Fitting a nanobody to the MakABE regulator

A patch of exposed hydrophobic side chains bordered by acids poses a chemical problem: a binder must cover the nonpolar surface without stripping water from charges it cannot pair. The Pseudomonas regulator of the alpha-pore-forming tripartite toxin MakABE presented such a site, built mostly from strands and loops. No experiments were involved, and all structures and binding effects here are computed predictions.

Target sequence: MSSISALIVIDTDGALASGSAMDNAYLVDTKGYLGSWGEGTSTLNTVCQDGQVVIWSIAALNPNADVAITGFLGEMVSSGICRPSTNGPQGDQLWSGLVQSRQQFACFAYTVTLSVAGKSMSLNSSLKIA

Starting nanobody: QVQLQESGGGLVQAGGSLRLTCALSERVANAVISGWFRQPPGKEREFVASLLRVGGRTHYTDSVKGRFTISRDNAENTLYLQMNSLKTEDTAVYYCAARELNAGRRGFEPDYWGQGTQVTVSS

Co-folded model of the target and the binder:
Amino acid sequence: MSSISALIVIDTDGALASGSAMDNAYLVDTKGYLGSWGEGTSTLNTVCQDGQVVIWSIAALNPNADVAITGFLGEMVSSGICRPSTNGPQGDQLWSGLVQSRQQFACFAYTVTLSVAGKSMSLNSSLKIA
Amino acid sequence: QVQLQESGGGLVQAGGSLRLTCALSERVANAVISGWFRQPPGKEREFVASLLRVGGRTHYTDSVKGRFTISRDNAENTLYLQMNSLKTEDTAVYYCAARELNAGRRGFEPDYWGQGTQVTVSS
């Protein structure tokens, strides 16, 4: 079983000032570090294969930011394609899920729910199964 | 085995400038977040600046905003800190730091640290 790591990087100052995590977040993954989104967009595709485990984590650019993933929802979850859960120690928030899809080249949208300095926020993304 | 190597520190008068350089080994060249910390005399190490490798987003501690600029040359795997309008309070050992794409840590909590380079700002 192989895995892919995805890191959500938050500019917490920008997110708090604007009220939008989507405008201040970047997804980076081990498939070449090209999973970030551009200015003004929040949709990123993480390319993965059926049977892979995806491991999500979160970080902030500034050291004093209290950021956390609080959950996953959307098509990816409700359809059972990938249902991430946390199983790490407190302070090491790892969310992992097994990708289960029988379709090639399918995209499955999901929403990541976040805590950014105690404020609830979310960001939309997708998995593309190749 | 050295993963990060700082240079460019020294003695400078207040109002002056210095440019710190950090050579990144191949192991840390793909680090997601890299940056600079400093340890003033008698104080704990504190954050100065960070840079996201993809997209180039930066963050600075308030006391250096507008005076310091973090940048990176990906072809040479080199991180820079341009320090302008230096103040005596900027006197510290400056450390280069990097965080891998490792799950489970919040914030910029570096996996790798350099040895440090002394910056001394005289009045």
């Amino acid at each position: 079983m192989s895995s892919i790591s995805a890191l959500i990087v938050i500019d917490t100052d920008g997110a708090l000032a604007s009220g939008s995590a989507m405008d201040n977040a970047y997804l980076v993954d081990t498939k070449g570090y090209l999973g970030s989104w551009g200015e003004g967009t929040s949709t990123l595709n993480t390319v993965c294969q059926d049977g892979q485990v995806v491991i999500w984590s979160i970080a902030a650019l500034n050291p004093n930011a209290d950021v956390a993933i609080t959950g996953f929802l959307g098509e990816m979850v409700s359809s059972g394609i990938c249902r991430p859960s946390t199983n790490g120690p407190q302070g090491d928030q790892l969310w992992s899920g097994l990708v289960q899809s029988r379709q090639q080249f399918a995209c499955f949208a999901y929403t990541v729910t976040l805590s950014v300095a105690g404020k609830s926020m979310s960001l939309n993304s997708s998995l593309k199964i190749a | 085995q050295v993963q990060l190597q700082e240079s460019g520190g020294g003695l400078v008068q207040a109002g002056g400038s210095l440019r710190l350089t950090c050579a990144l080994s191949e192991r840390v060249a793909n680090a997601v977040i890299s940056g600079w910390f400093r340890q003033p005399p008698g104080k704990e190490r504190e954050f100065v600046a960070s840079l996201l490798r993809v997209g180039g987003r930066t963050h600075y501690t308030d006391s250096v905003k507008g005076r310091f600029t973090i940048s990176r040359d990906n072809a040479e795997n080199t991180l820079y800190l341009q320090m302008n309008s230096l103040k005596t309070e900027d006197t510290a050992v400056y450390y280069c730091a990097a965080r891998e794409l490792n799950a489970g840590r919040r914030g910029f909590e570096p996996d790798y640290w350099g040895q440090g380079t002394q910056v001394t700002v005289s009045s």

Residues are numbered sequentially along each chain, not by an antibody scheme. Every edit was made in the binder, and each variant was compared with the parent sequence, the best design up to that point.

The first variant, N30S, shortened a polar CDR1 residue that had no lasting contact with the target. The edit was predicted to be tolerated, with no gain, and the parent sequence stayed. Serine also stood clear of the target, which probably explains the indifference.

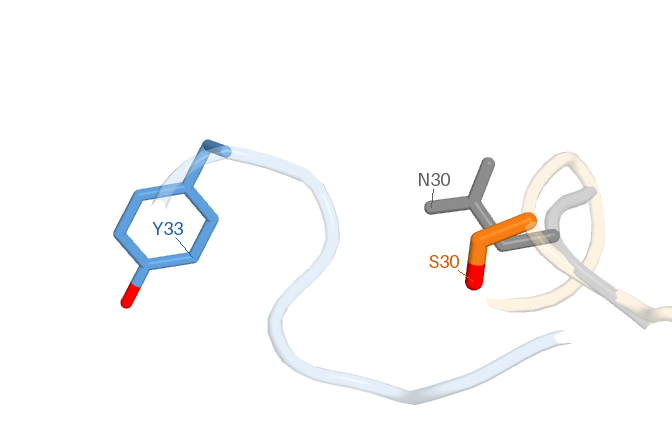
N30S near target Y33, with the old side chain gray, the new one orange and target residues blue. Here and below, any dashes link polar atoms that lie close in one sampled model; the discussion ignores those that don't recur across predictions.

R99D reversed the charge of a CDR3 residue that grazed target L7, I58 and A59. This too was predicted to be tolerated and was not kept. The aspartate made no regular contact, while binder L101 traded target T30 for A59 and binder R106 left target Q93. The positive charge apparently mattered little.

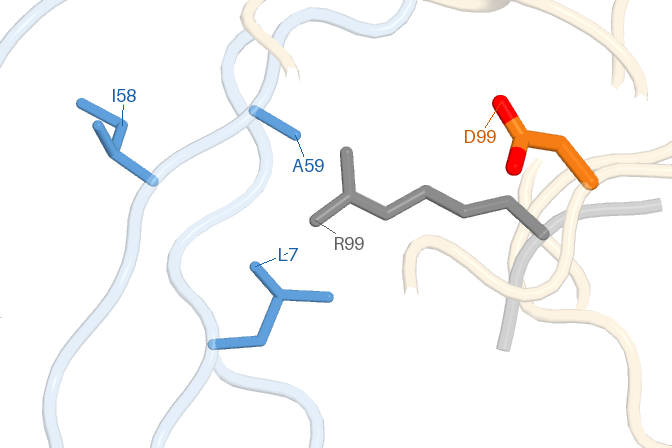
R99D beside target L7, I58 and A59.

N102Y put an aromatic ring in CDR3, where asparagine had only brushed target S57. The prediction was neutral, leaving the parent sequence unchanged. The tyrosine found no consistent partner, so its extra surface presumably went unused.

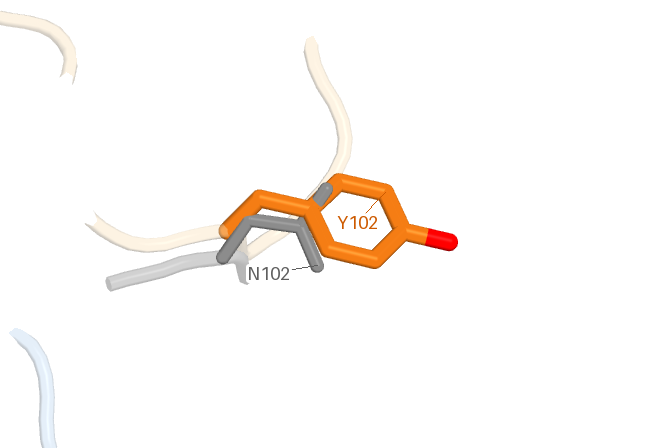
N102Y, with no target residue near enough to draw.

V54L/L101E enlarged a CDR2 valine that sat clear of the target and charged a CDR3 leucine that lay against target L7, D29 and T30. The pair was predicted to be damaging and was dropped. No reliable binding pose emerged. A carboxylate between a leucine and an aspartate would plausibly be unfavorable, but the two edits were not separated.

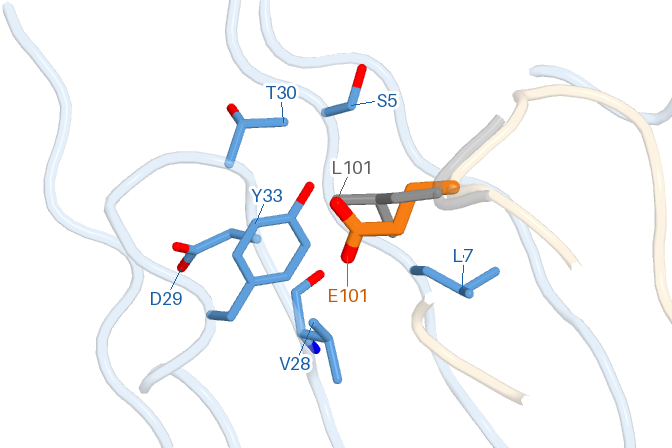
L101E overlaid on the parent's pose, among target L7, V28, D29 and T30.

R57T replaced a well-connected CDR2 arginine, which formed a salt bridge with target D11, hydrogen-bonded to Y26 and leaned on L61. The change was predicted to be tolerated, though it was not adopted. Threonine kept contact with target Y26 and L61 but lost both polar bonds. Exposed salt bridges often barely repay the cost of shedding water, which may have been true here.

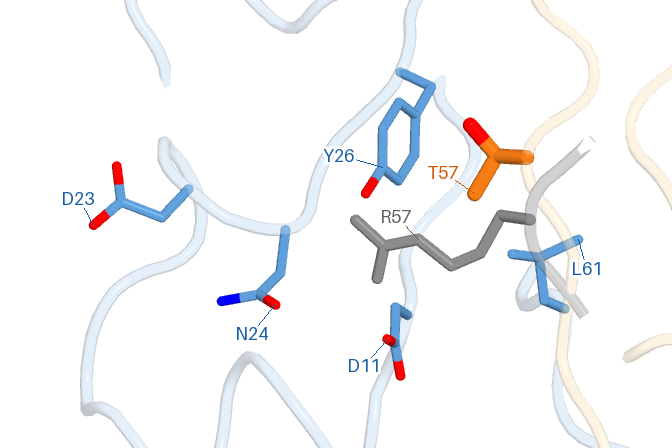
R57T beside target D11, Y26 and L61.

V54D/R57G removed that same arginine side chain, with its links to target D11, Y26 and L61, and made the noncontacting valine acidic. Together the edits were predicted to be advantageous, and this variant became the parent sequence. D54 had no persistent partner, and G57 only skimmed target Y26 and L61. Binder L101 also left target T30, and binder R106 lost its salt bridge to target D66. These contacts did not explain the gain, which could not be assigned to either edit from this comparison.

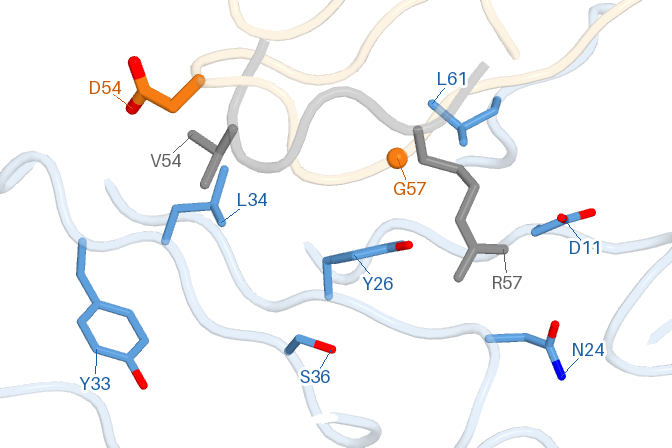
V54D/R57G, with target D11, Y26, Y33 and L61.

F108K changed a CDR3 phenylalanine whose contact in this parent was a backbone-to-backbone hydrogen bond with target N62. Lysine was predicted to be advantageous and was carried forward. It formed a salt bridge with target D66, likely a better use of the side chain. The interface also shifted: binder F47 reached target N62, binder I33 left target L61, and binder R106 lost a backbone bond to target A60. The salt bridge may therefore have been only part of the reason.

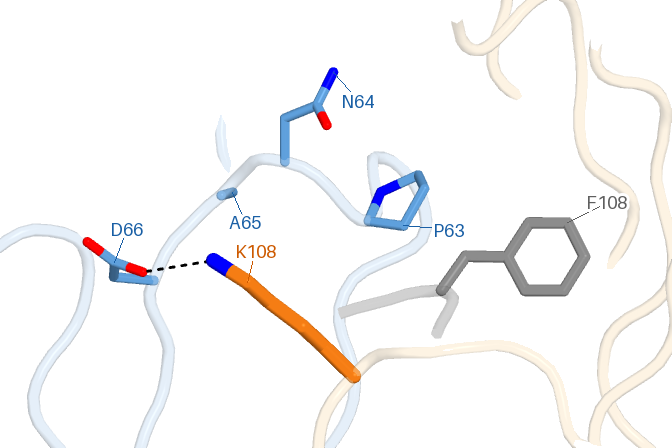
F108K near target P63, N64 and D66, with the old binder overlaid on the new pose.

D54V restored the original valine in place of an aspartate that by now rested against target Y33. The reversal was predicted to be damaging, so D54 stayed. Valine lay against target E39 and G40 instead, and binder G56 lost its backbone hydrogen bond to target Y26, although binder L101 regained target T30. Aspartate thus helped in this background, perhaps through the way it seated CDR2.

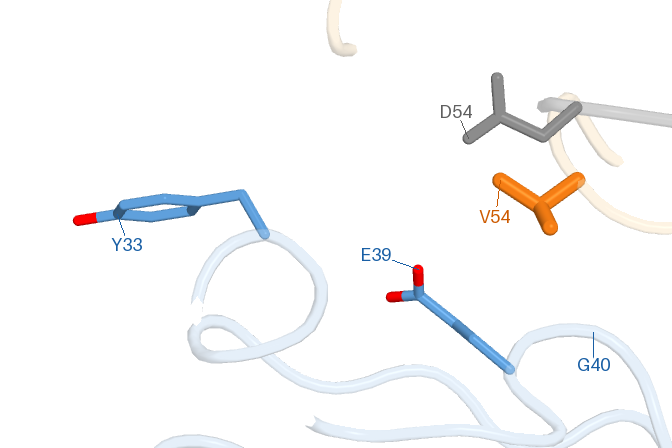
D54V beside target Y33, E39 and G40.

D54W/L101I exchanged the aspartate next to target Y33 for a large ring, and the leucine touching target S5, L7 and D29 for its isomer. The combination was predicted to be tolerated but did not displace the parent sequence. W54 met target V28, E39 and G40, while I101 kept the leucine's partners and added V28 and T30. Binder L52 gained target L61, and binder F47 lost target N62. Position 54 evidently did not have to be acidic, though one edit could have offset the other.

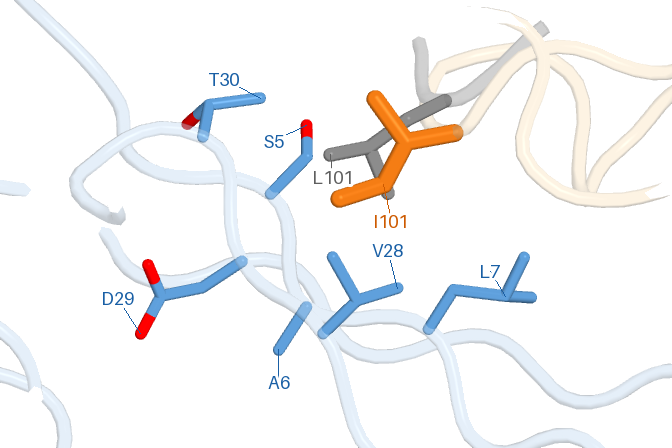
L101I among target S5, L7, V28, D29 and T30.

V32R/R105Y altered a CDR1 valine that covered target L7 and V28, along with a CDR3 arginine in light contact with target S57. The predicted effect was strongly damaging, and both edits were discarded. R32 still touched target L7 and V28 and added a hydrogen bond to the backbone of D29, while Y105 grazed Q93 and L94. Contacts were lost between binder F47 and target N62, binder G56 and target Y26, and binder L101 and target S5. A bulky charge on the hydrophobic patch may have disturbed the fit, but Y105 could share the blame.

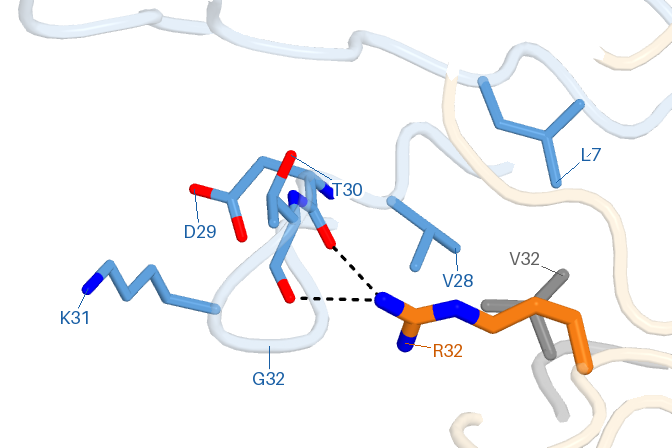
V32R beside target L7, V28 and D29.

G55P stiffened CDR2 at a glycine with no sustained target contact. This edit was predicted to be advantageous and joined the parent sequence. The proline ring settled against target Y26 and Y33, while binder G56 gave up its bond to target Y26, binder F47 left target N62, and binder H59 left target D13. Proline stacks well on aromatic rings and restricts backbone motion, and either property could have outweighed those losses.

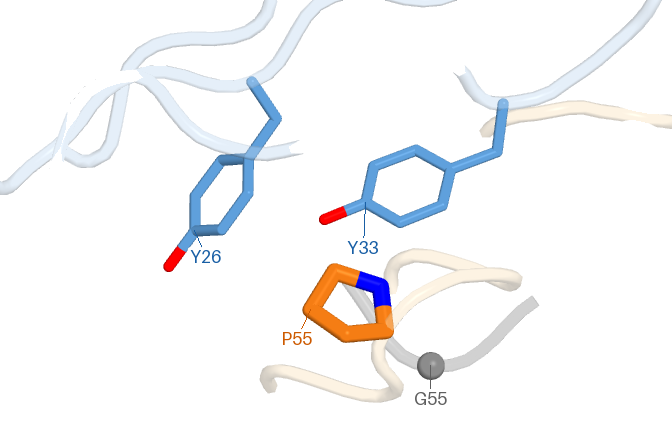
G55P beside target Y26 and Y33.

L101N/G107P placed a polar amide where leucine now spanned target S5, L7, V28, D29 and T30, and a proline at a CDR3 glycine that stood away from the target. Predicted to be damaging, the pair was set aside. N101 retained only target T30, P107 gained no partner, and binder V32 lost target L7. Reduced hydrophobic cover was a likely cause, though the proline's role was unresolved.

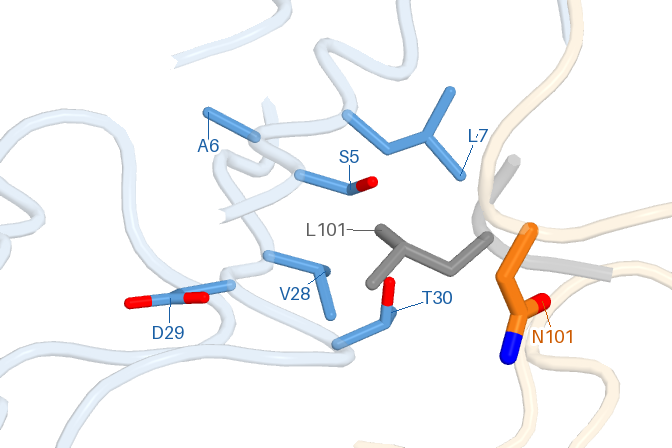
L101N from the L101N/G107P variant, among target S5, L7, V28, D29 and T30.

L101N was then made alone, replacing the same leucine across target S5, L7, V28, D29 and T30. It was predicted to be strongly damaging, and the leucine stayed. Asparagine merely brushed target L7, and binder V32 again lost that residue. New contacts from binder H59 to target D13 and binder R106 to target D92 did not compensate. Asparagine is not much smaller than leucine, so the loss pointed mainly to a need for nonpolar surface.

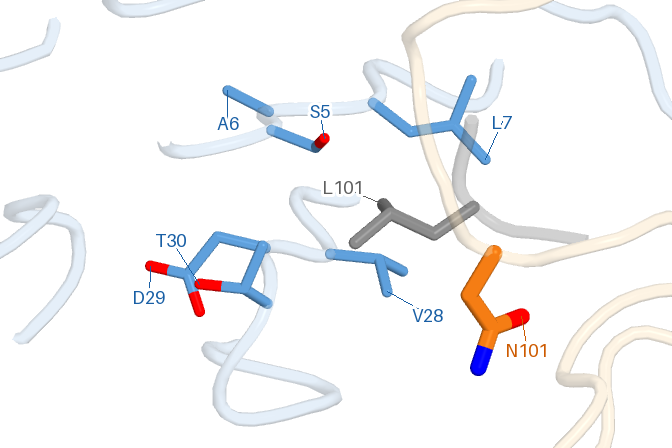
L101N alone, among target S5, L7, V28, D29 and T30.

R99Y introduced a ring where the arginine now lay against target A59. The edit was predicted to be damaging and was not retained. Tyrosine only grazed target P63, and framework residue F37 of the binder lost its own contact with that proline. Since the small aspartate had been tolerated in an earlier background, awkward bulk seemed a likelier cause than lost charge.

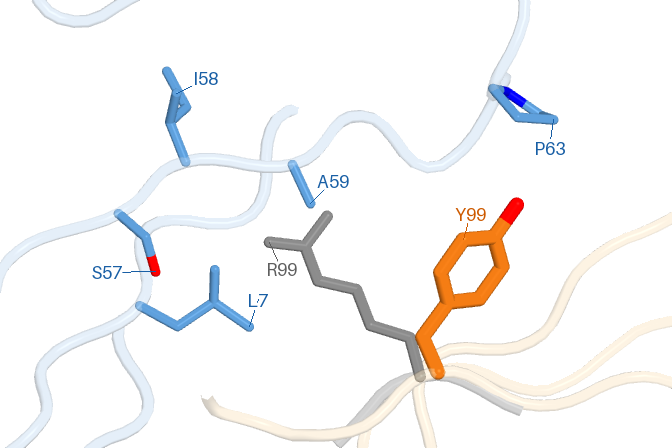
R99Y near target L7, A59 and P63.

V28T/L101N combined a conservative edit at the binder's own V28, a noncontacting CDR1 residue, with replacement of the leucine covering target S5, L7, V28, D29 and T30. The prediction was again damaging, and the parent sequence stood. T28 stayed clear, N101 touched only target V28, and binder V32 once more lost target L7. Binder H59 bonded to target D13, and binder R106 reached target N87 and L94. Both double variants with L101N fared less badly than L101N alone, for reasons the contacts did not settle.

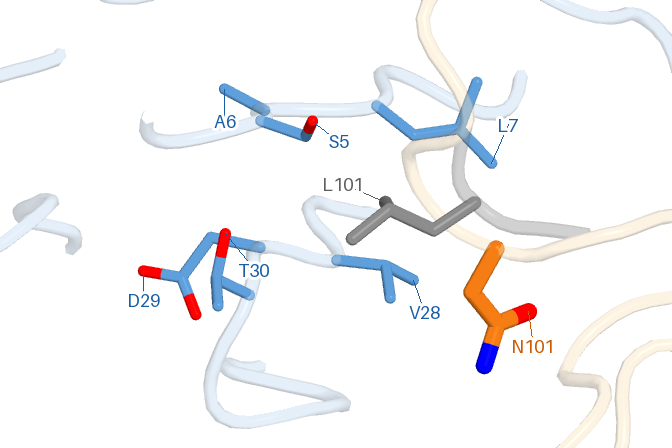
L101N from the V28T/L101N variant, among target S5, L7, V28, D29 and T30.

The best design overall was V54D/G55P/R57G/F108K, predicted to be far better than the start, with a confidently modelled interface.

Final nanobody: QVQLQESGGGLVQAGGSLRLTCALSERVANAVISGWFRQPPGKEREFVASLLRDPGGTHYTDSVKGRFTISRDNAENTLYLQMNSLKTEDTAVYYCAARELNAGRRGKEPDYWGQGTQVTVSS

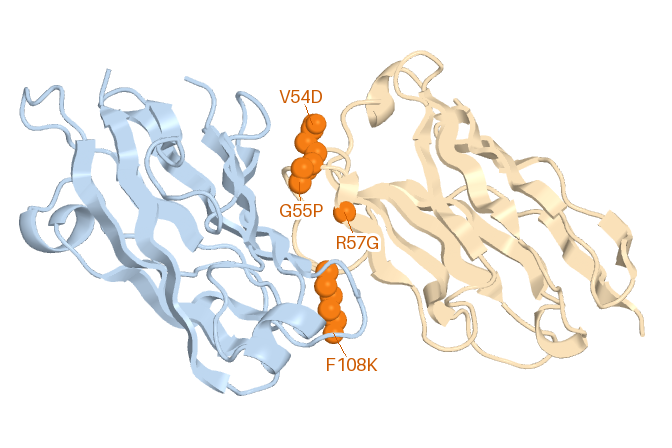
The final complex, with the target pale blue, the binder pale orange and side chains that differ from the start as orange spheres.

The predictions favored, above all, hydrophobic cover for the strand surface around target L7 and V28, supplied by binder L101 and V32. Isoleucine at 101 was tolerated in a paired edit, whereas every variant with asparagine or glutamate there fared worse. Arginine at 32 also looked risky, though it was never tested alone.

Around target V9, Y26 and Y33, the models favored nonpolar contact from binder I33, L52 and P55, with aspartate preferred to valine at 54 and no need for arginine at 57. Along the target stretch from A59 to P63, binder F37 and F47 met the proline, S50 hydrogen-bonded to the backbone of L61, H59 lay against L61 and N62, and R99 touched A59, where tyrosine was disfavored as a replacement. Binder R105 added a contact with target D92. Lysine was preferred at 108, although its salt bridge to target D66 was not among the final model's contacts. Overall, the predictions favored keeping the hydrophobic center covered and avoiding polar substitutions there, even when new hydrogen bonds came with them.